# A nanobody against a Eubacteriales DUF1292 protein

This site on the DUF1292 domain-containing protein from Eubacteriales poses a mixed chemical problem. One helix interleaves nonpolar side chains with charged ones, while a second helix and a nearby loop are rich in carboxylates. A binder has to cover the nonpolar surface and find partners for the polar groups it takes out of water. All structures and outcomes here are computed, and none is measured.

Target sequence: MSYKILYEDNTEIAEYEAVNKGYRNDVIVIIDNRKYKLYITDMIRLHQDFDSEIDDYGIYQNEPNTIIVKEVSKHEIDKTINYLIKEGFFDKLGCSV

Starting nanobody: QVQLQESGGGLVQAGGSLRLSCAASGTFSDIFTMGWYRQAPGKEREFVAAILSGDIIVYADSVKGRFTISRDNAKNTVYLQMNSLKPEDTAVYYCAVLVEERRGRSDKRYWGQGTQVTVSS

Numbering runs sequentially along each chain. Initially, binder F32, T33, F47, L52, I56, V58 and L98 cover the target helix bearing I13, Y16, E17, N20 and K21, and CDR3 reaches toward the acidic region. Each mutant is made from, and compared with, the best design so far, called the parent. Swaps are always in the binder.

## S106G

For the binder carrying S106G, predicted association with the target is favored over the parent. In CDR3, S106 makes a backbone hydrogen bond to target Y23, whereas glycine has no lasting contact. Binder E100 now packs against and hydrogen-bonds to Y23, and R102 replaces R105 in a salt bridge to target E53. Glycine's backbone freedom may let the loop settle more comfortably. This mutant becomes the parent.

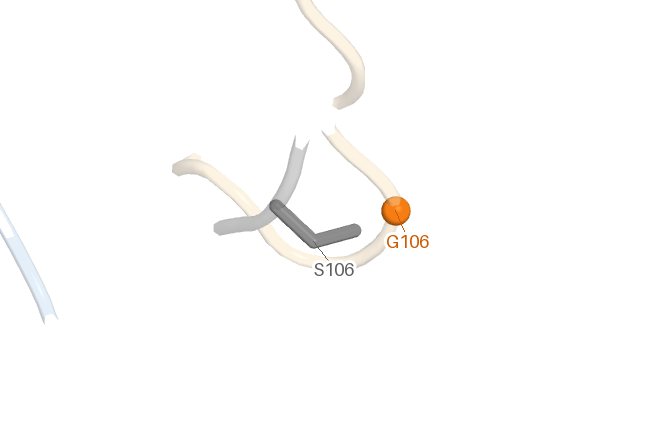
S106G with the old binder overlaid on the new pose, the old side chain in gray and the new in orange; target residues, blue in these close-ups, are too distant to appear. Only one of the repeated predictions is pictured each time, with dashes for its possible hydrogen bonds; some don't hold up in repeat predictions, and the text doesn't count them.

## I57L

The predicted effect of I57L on binding is neutral. Neither isomer at this CDR2 position keeps contact with the target, which probably explains the indifference. The parent stays.

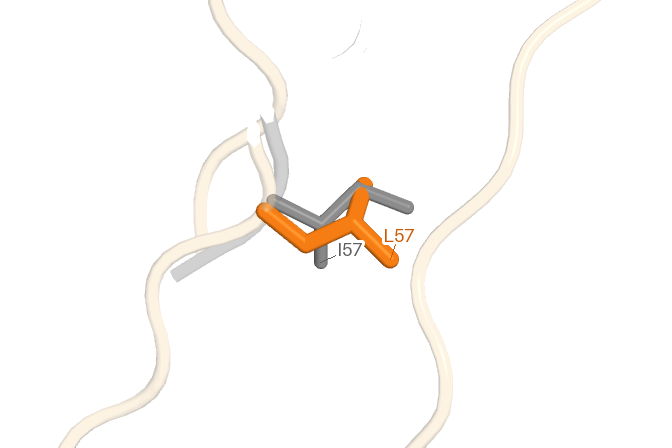
I57L, with no target residue near enough to draw.

## L98N+E100Q

For L98N+E100Q, predicted affinity declines sharply. In CDR3, position 98 trades packing against target E17 for a hydrogen bond to it. Position 100 gives up its Y23 contacts and its salt bridge to target R45, leaving glutamine to graze R45 and D49. Binder F32 and I56 also lose helix packing. The new bond seems poor compensation, though the swaps cannot be judged separately. Neither is kept.

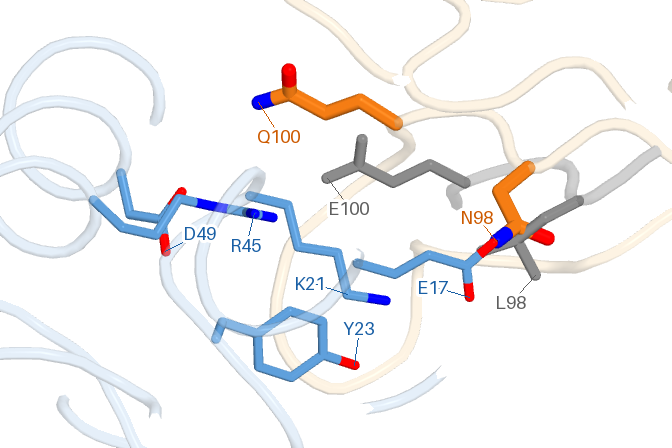
L98N+E100Q with target E17, K21, Y23, R45 and D49.

## L52E+I56L

Judged against the parent, L52E+I56L has a far looser predicted hold. In the parent's CDR2, L52 rests on target Y16, E17 and N20, and I56 on N20. The mutant has no reliable pose to inspect. A carboxylate beside E17 could be repelled, but I56L may also contribute. Both are dropped.

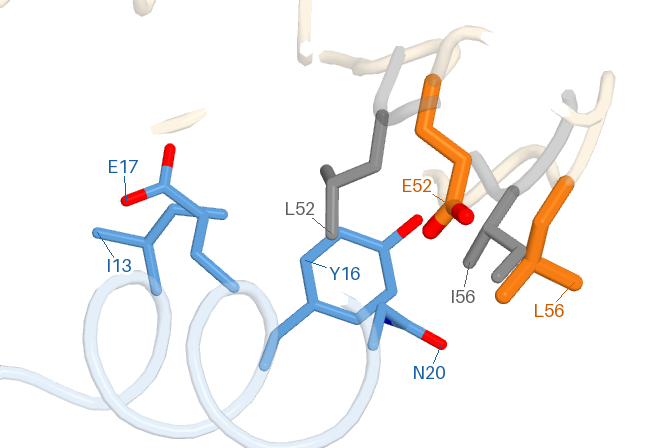
L52E+I56L with target I13, Y16, E17 and N20.

## V58Y+R103V

Comparing V58Y+R103V with the parent, the predicted advantage goes to the parent. In CDR2, tyrosine preserves valine's packing on target I13 and Y16 and adds a hydrogen bond to N20. In CDR3, the parent's R103 forms salt bridges to target E53 and E63 and hydrogen bonds to Y39, Y60 and the Q61 backbone, all of which valine loses. That loss is the likelier cause, though the tyrosine's own effect is unresolved. The pair is discarded.

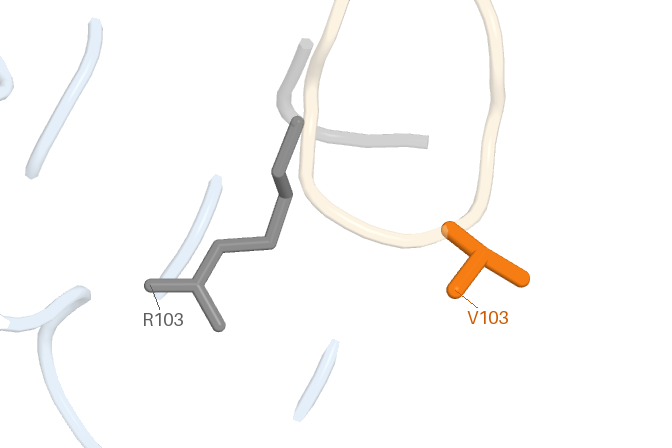
R103V with the old binder overlaid on the new pose and no target residue in range.

## R103S

The R103S change hurts predicted binding. Serine hydrogen-bonds to target S52 but lacks the reach and charge to bridge E53 and E63. Binder R105 picks up E53, apparently without making up the difference. This lone swap shows that the arginine matters in the model, and the parent keeps it.

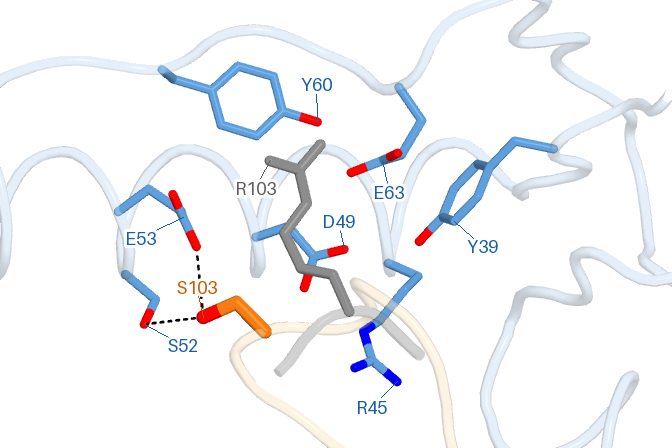
R103S with target Y39, R45, D49, S52, E53, Y60 and E63.

## I56V+R103A

With I56V+R103A, predicted association is disfavored relative to the parent. The shorter valine only brushes target N20. Alanine abandons arginine's salt bridges and skims R45, D49 and E53. The result fits the other replacements of R103, so the cost of I56V, if any, is unknown. Neither carries forward.

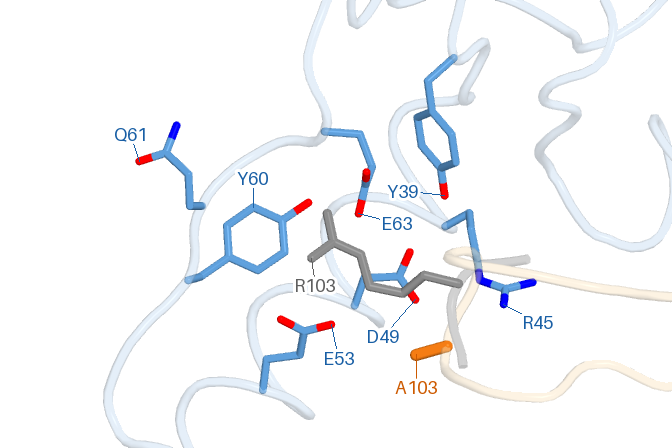
R103A with target residues including R45, D49, E53 and E63.

## L52G+L98M

The computed effect of L52G+L98M on binding is strongly negative, and no dependable pose emerges. Both parent leucines lie against target E17, with L52 also covering Y16 and N20. Glycine removes a side chain outright, while methionine is longer and more flexible than leucine. Either could unsettle the packing, and both are rejected.

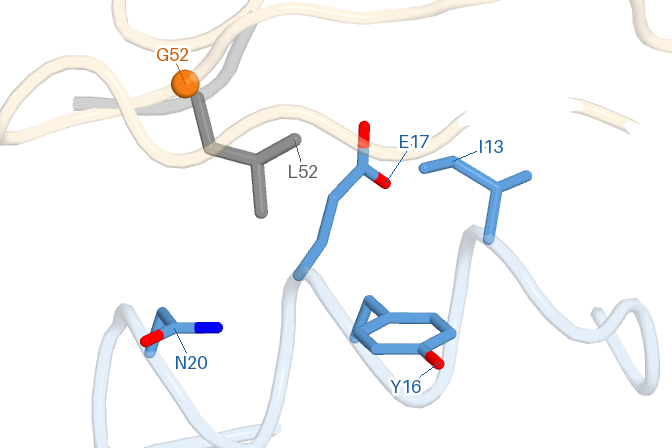
L52G overlaid on the parent's pose, with target I13, Y16, E17 and N20.

## R102I

For R102I, modelled affinity declines. This CDR3 arginine forms a salt bridge to target E53 and both packs on and hydrogen-bonds to Y57. Isoleucine scarcely reaches Y57, and binder E100 loses Y23 as well. A short nonpolar group seems a poor match for this acidic helix, so R102 stays.

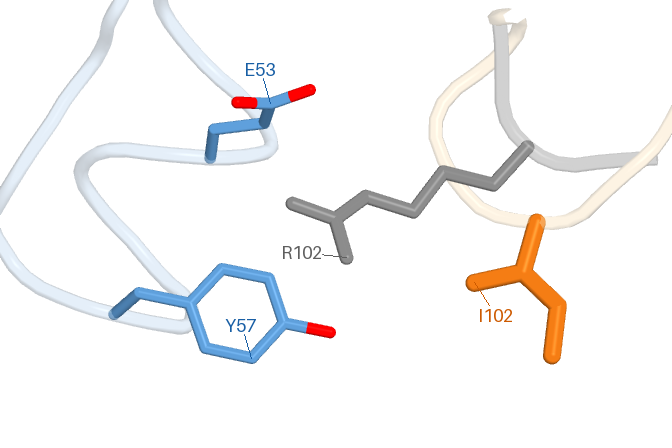
R102I with target E53 and Y57.

## L98Y

The L98Y mutant's predicted hold is much looser than the parent's. Tyrosine leaves target E17, packs on I13 and hydrogen-bonds to D9 and T11. The binder shifts, pulling F32 off target N20 and K21, and I56 off N20. The ring probably does not fit leucine's space, and its new contacts come at the expense of established ones. It is not kept.

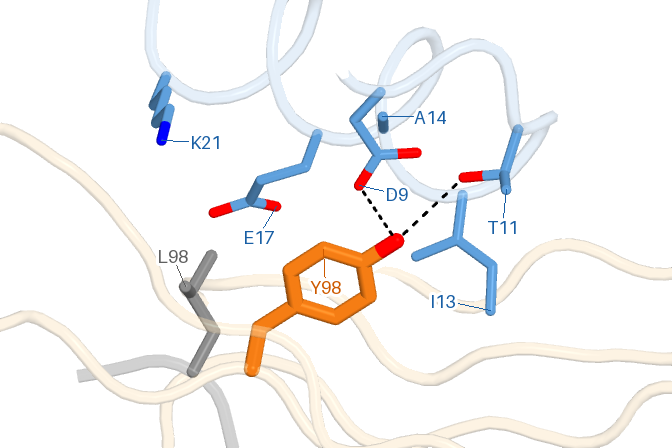
L98Y with target D9, T11, I13, A14, E17 and K21.

## L98I

Between L98I and the parent, the parent has a large predicted advantage. Leucine's packing on target E17 gives way to a complex with no trustworthy pose. Isoleucine matches leucine in size and hydrophobicity but branches nearer the backbone, so shape appears critical, whether for the interface or for the loop itself. L98 remains.

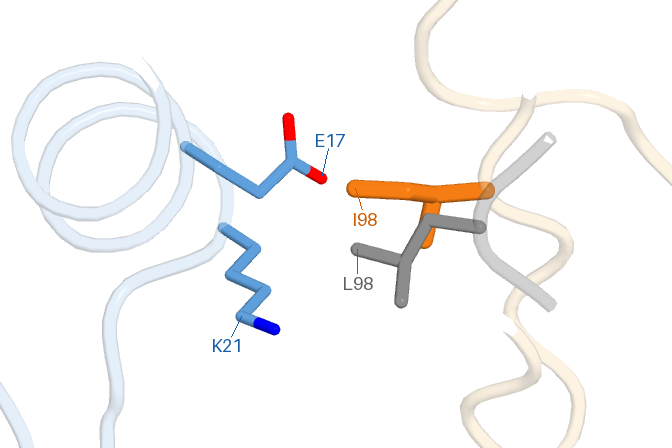
L98I with target E17 and K21.

## R102H

The R102H change is predicted to hurt binding. Histidine makes only glancing contact with target E53 and loses Y57. It is shorter than arginine and mostly uncharged at neutral pH. Together with R102I, this suggests a need for length and positive charge. The parent is unchanged.

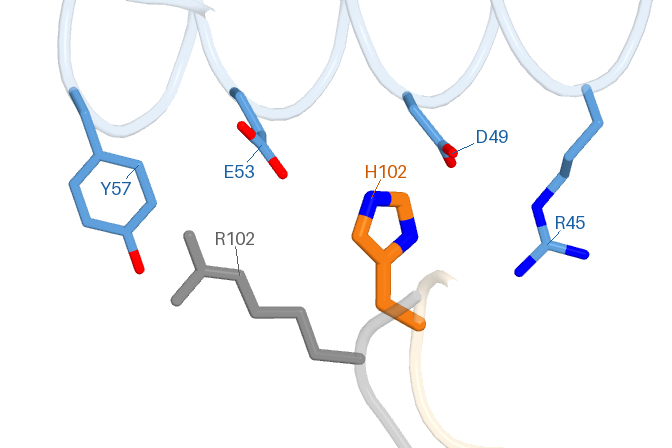
R102H with target R45, D49, E53 and Y57.

## D30S+E100I

For the binder carrying D30S+E100I, computed association is favored over the parent. Position 30, in CDR1, has no stable target contact before or after. Isoleucine at 100 gives up glutamate's links to target R45 and Y23 and only grazes K21 and Y23. Meanwhile, binder R102 leaves target Y57, keeps E53, and gains a salt bridge to D56 and a hydrogen bond to S52.

Better placement of R102, or less negative charge facing an acidic target, could explain the gain, but neither swap can be credited alone. Both enter the new parent.

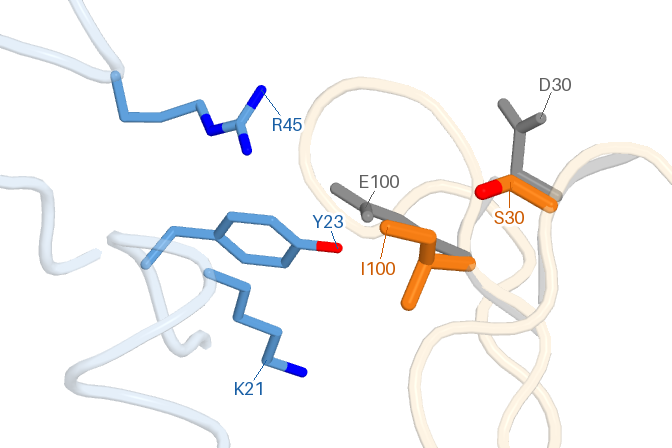
D30S+E100I with target K21, Y23 and R45.

## S53R

The predicted effect of S53R on binding is negative. Neither serine nor arginine at this CDR2 position settles against the target, and binder F32 loses its packing on target E17. The contacts offer little further explanation, but added positive charge is evidently not enough. S53 is retained.

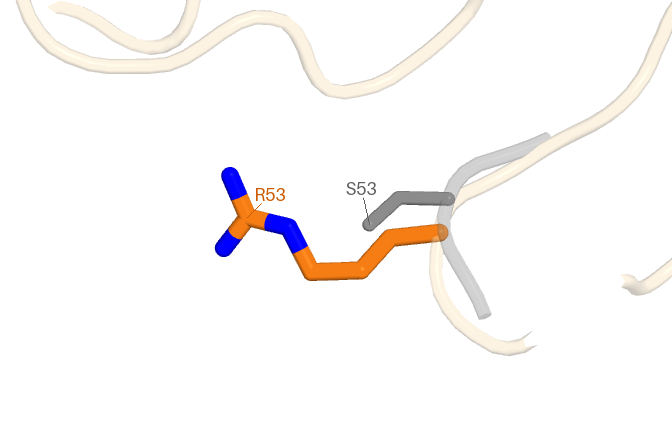
S53R, with no target residue close enough to show.

## R103D

For R103D, predicted affinity falls steeply. In this parent, arginine bridges target E53 and E63, packs on Y39 and Y60, and hydrogen-bonds to the Q61 backbone. Aspartate keeps none of this. The drop is larger than for the neutral replacements, made in the previous parent, which suggests repulsion on top of lost attraction. The swap is discarded.

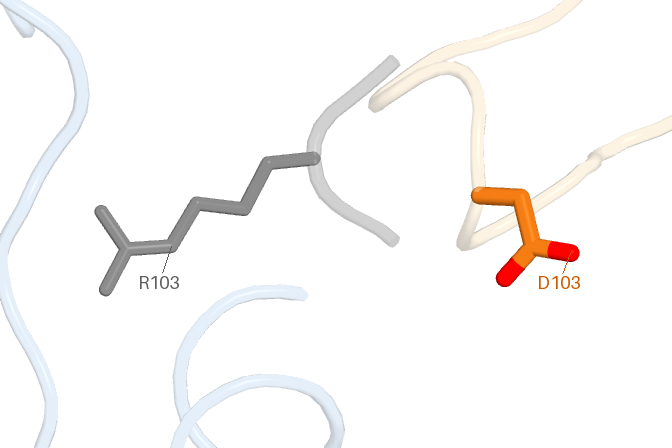
R103D with the old binder overlaid on the new pose and no target residue nearby.

## I57L in the D30S+E100I+S106G parent

Judged against this parent, the I57L mutant's predicted hold is neither firmer nor looser. Position 57 again makes no persistent target contact with either side chain, and isoleucine stays.

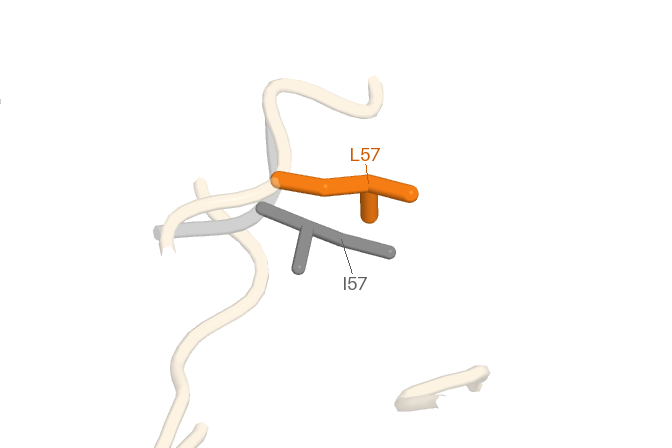
I57L in this parent, with no target residue within drawing range.

## What this target wants

The best design is D30S+E100I+S106G. It is predicted to bind far better than the starting nanobody, with moderate confidence in the modelled interface.

Its sequence: QVQLQESGGGLVQAGGSLRLSCAASGTFSSIFTMGWYRQAPGKEREFVAAILSGDIIVYADSVKGRFTISRDNAKNTVYLQMNSLKPEDTAVYYCAVLVIERRGRGDKRYWGQGTQVTVSS

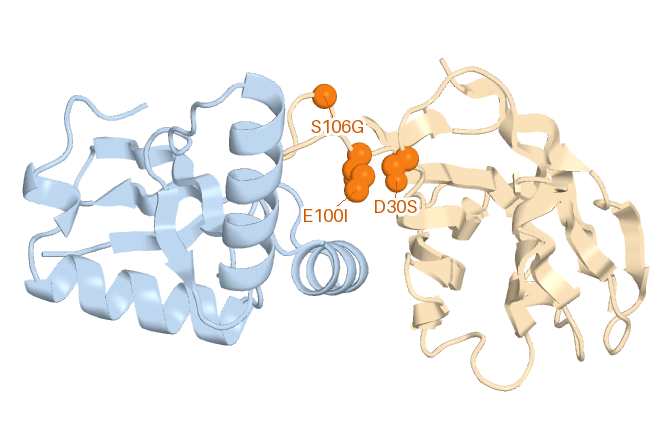
The whole complex, with the target in pale blue, the binder in pale orange and the side chains changed from the start as orange spheres.

On the target helix from I13 to K21, the predictions favor closely fitted nonpolar side chains at binder F32, F47, L52, I56, V58 and L98. The evidence is strongest for L98, where even isoleucine is costly. L52, I56 and V58 change only in pairs, and F32 and F47 are untested. Also untested are the polar partners along this helix: binder T33 and R109 for target E17, and binder D107 for K21.

At the acidic region, the predictions favor long, positive side chains, with binder R102 engaging target E53 and D56, and R103 engaging E53 and E63. Binder R105 adds another bridge to E63. Glycine at 106 and the D30S+E100I pair are favored despite making little direct contact, possibly because they help CDR3 position these arginines.

The predictions argue against reshaping L98, putting shorter or neutral residues at 102 or 103, placing an acid at 103 above all, and adding arginine at 53, where it finds no partner.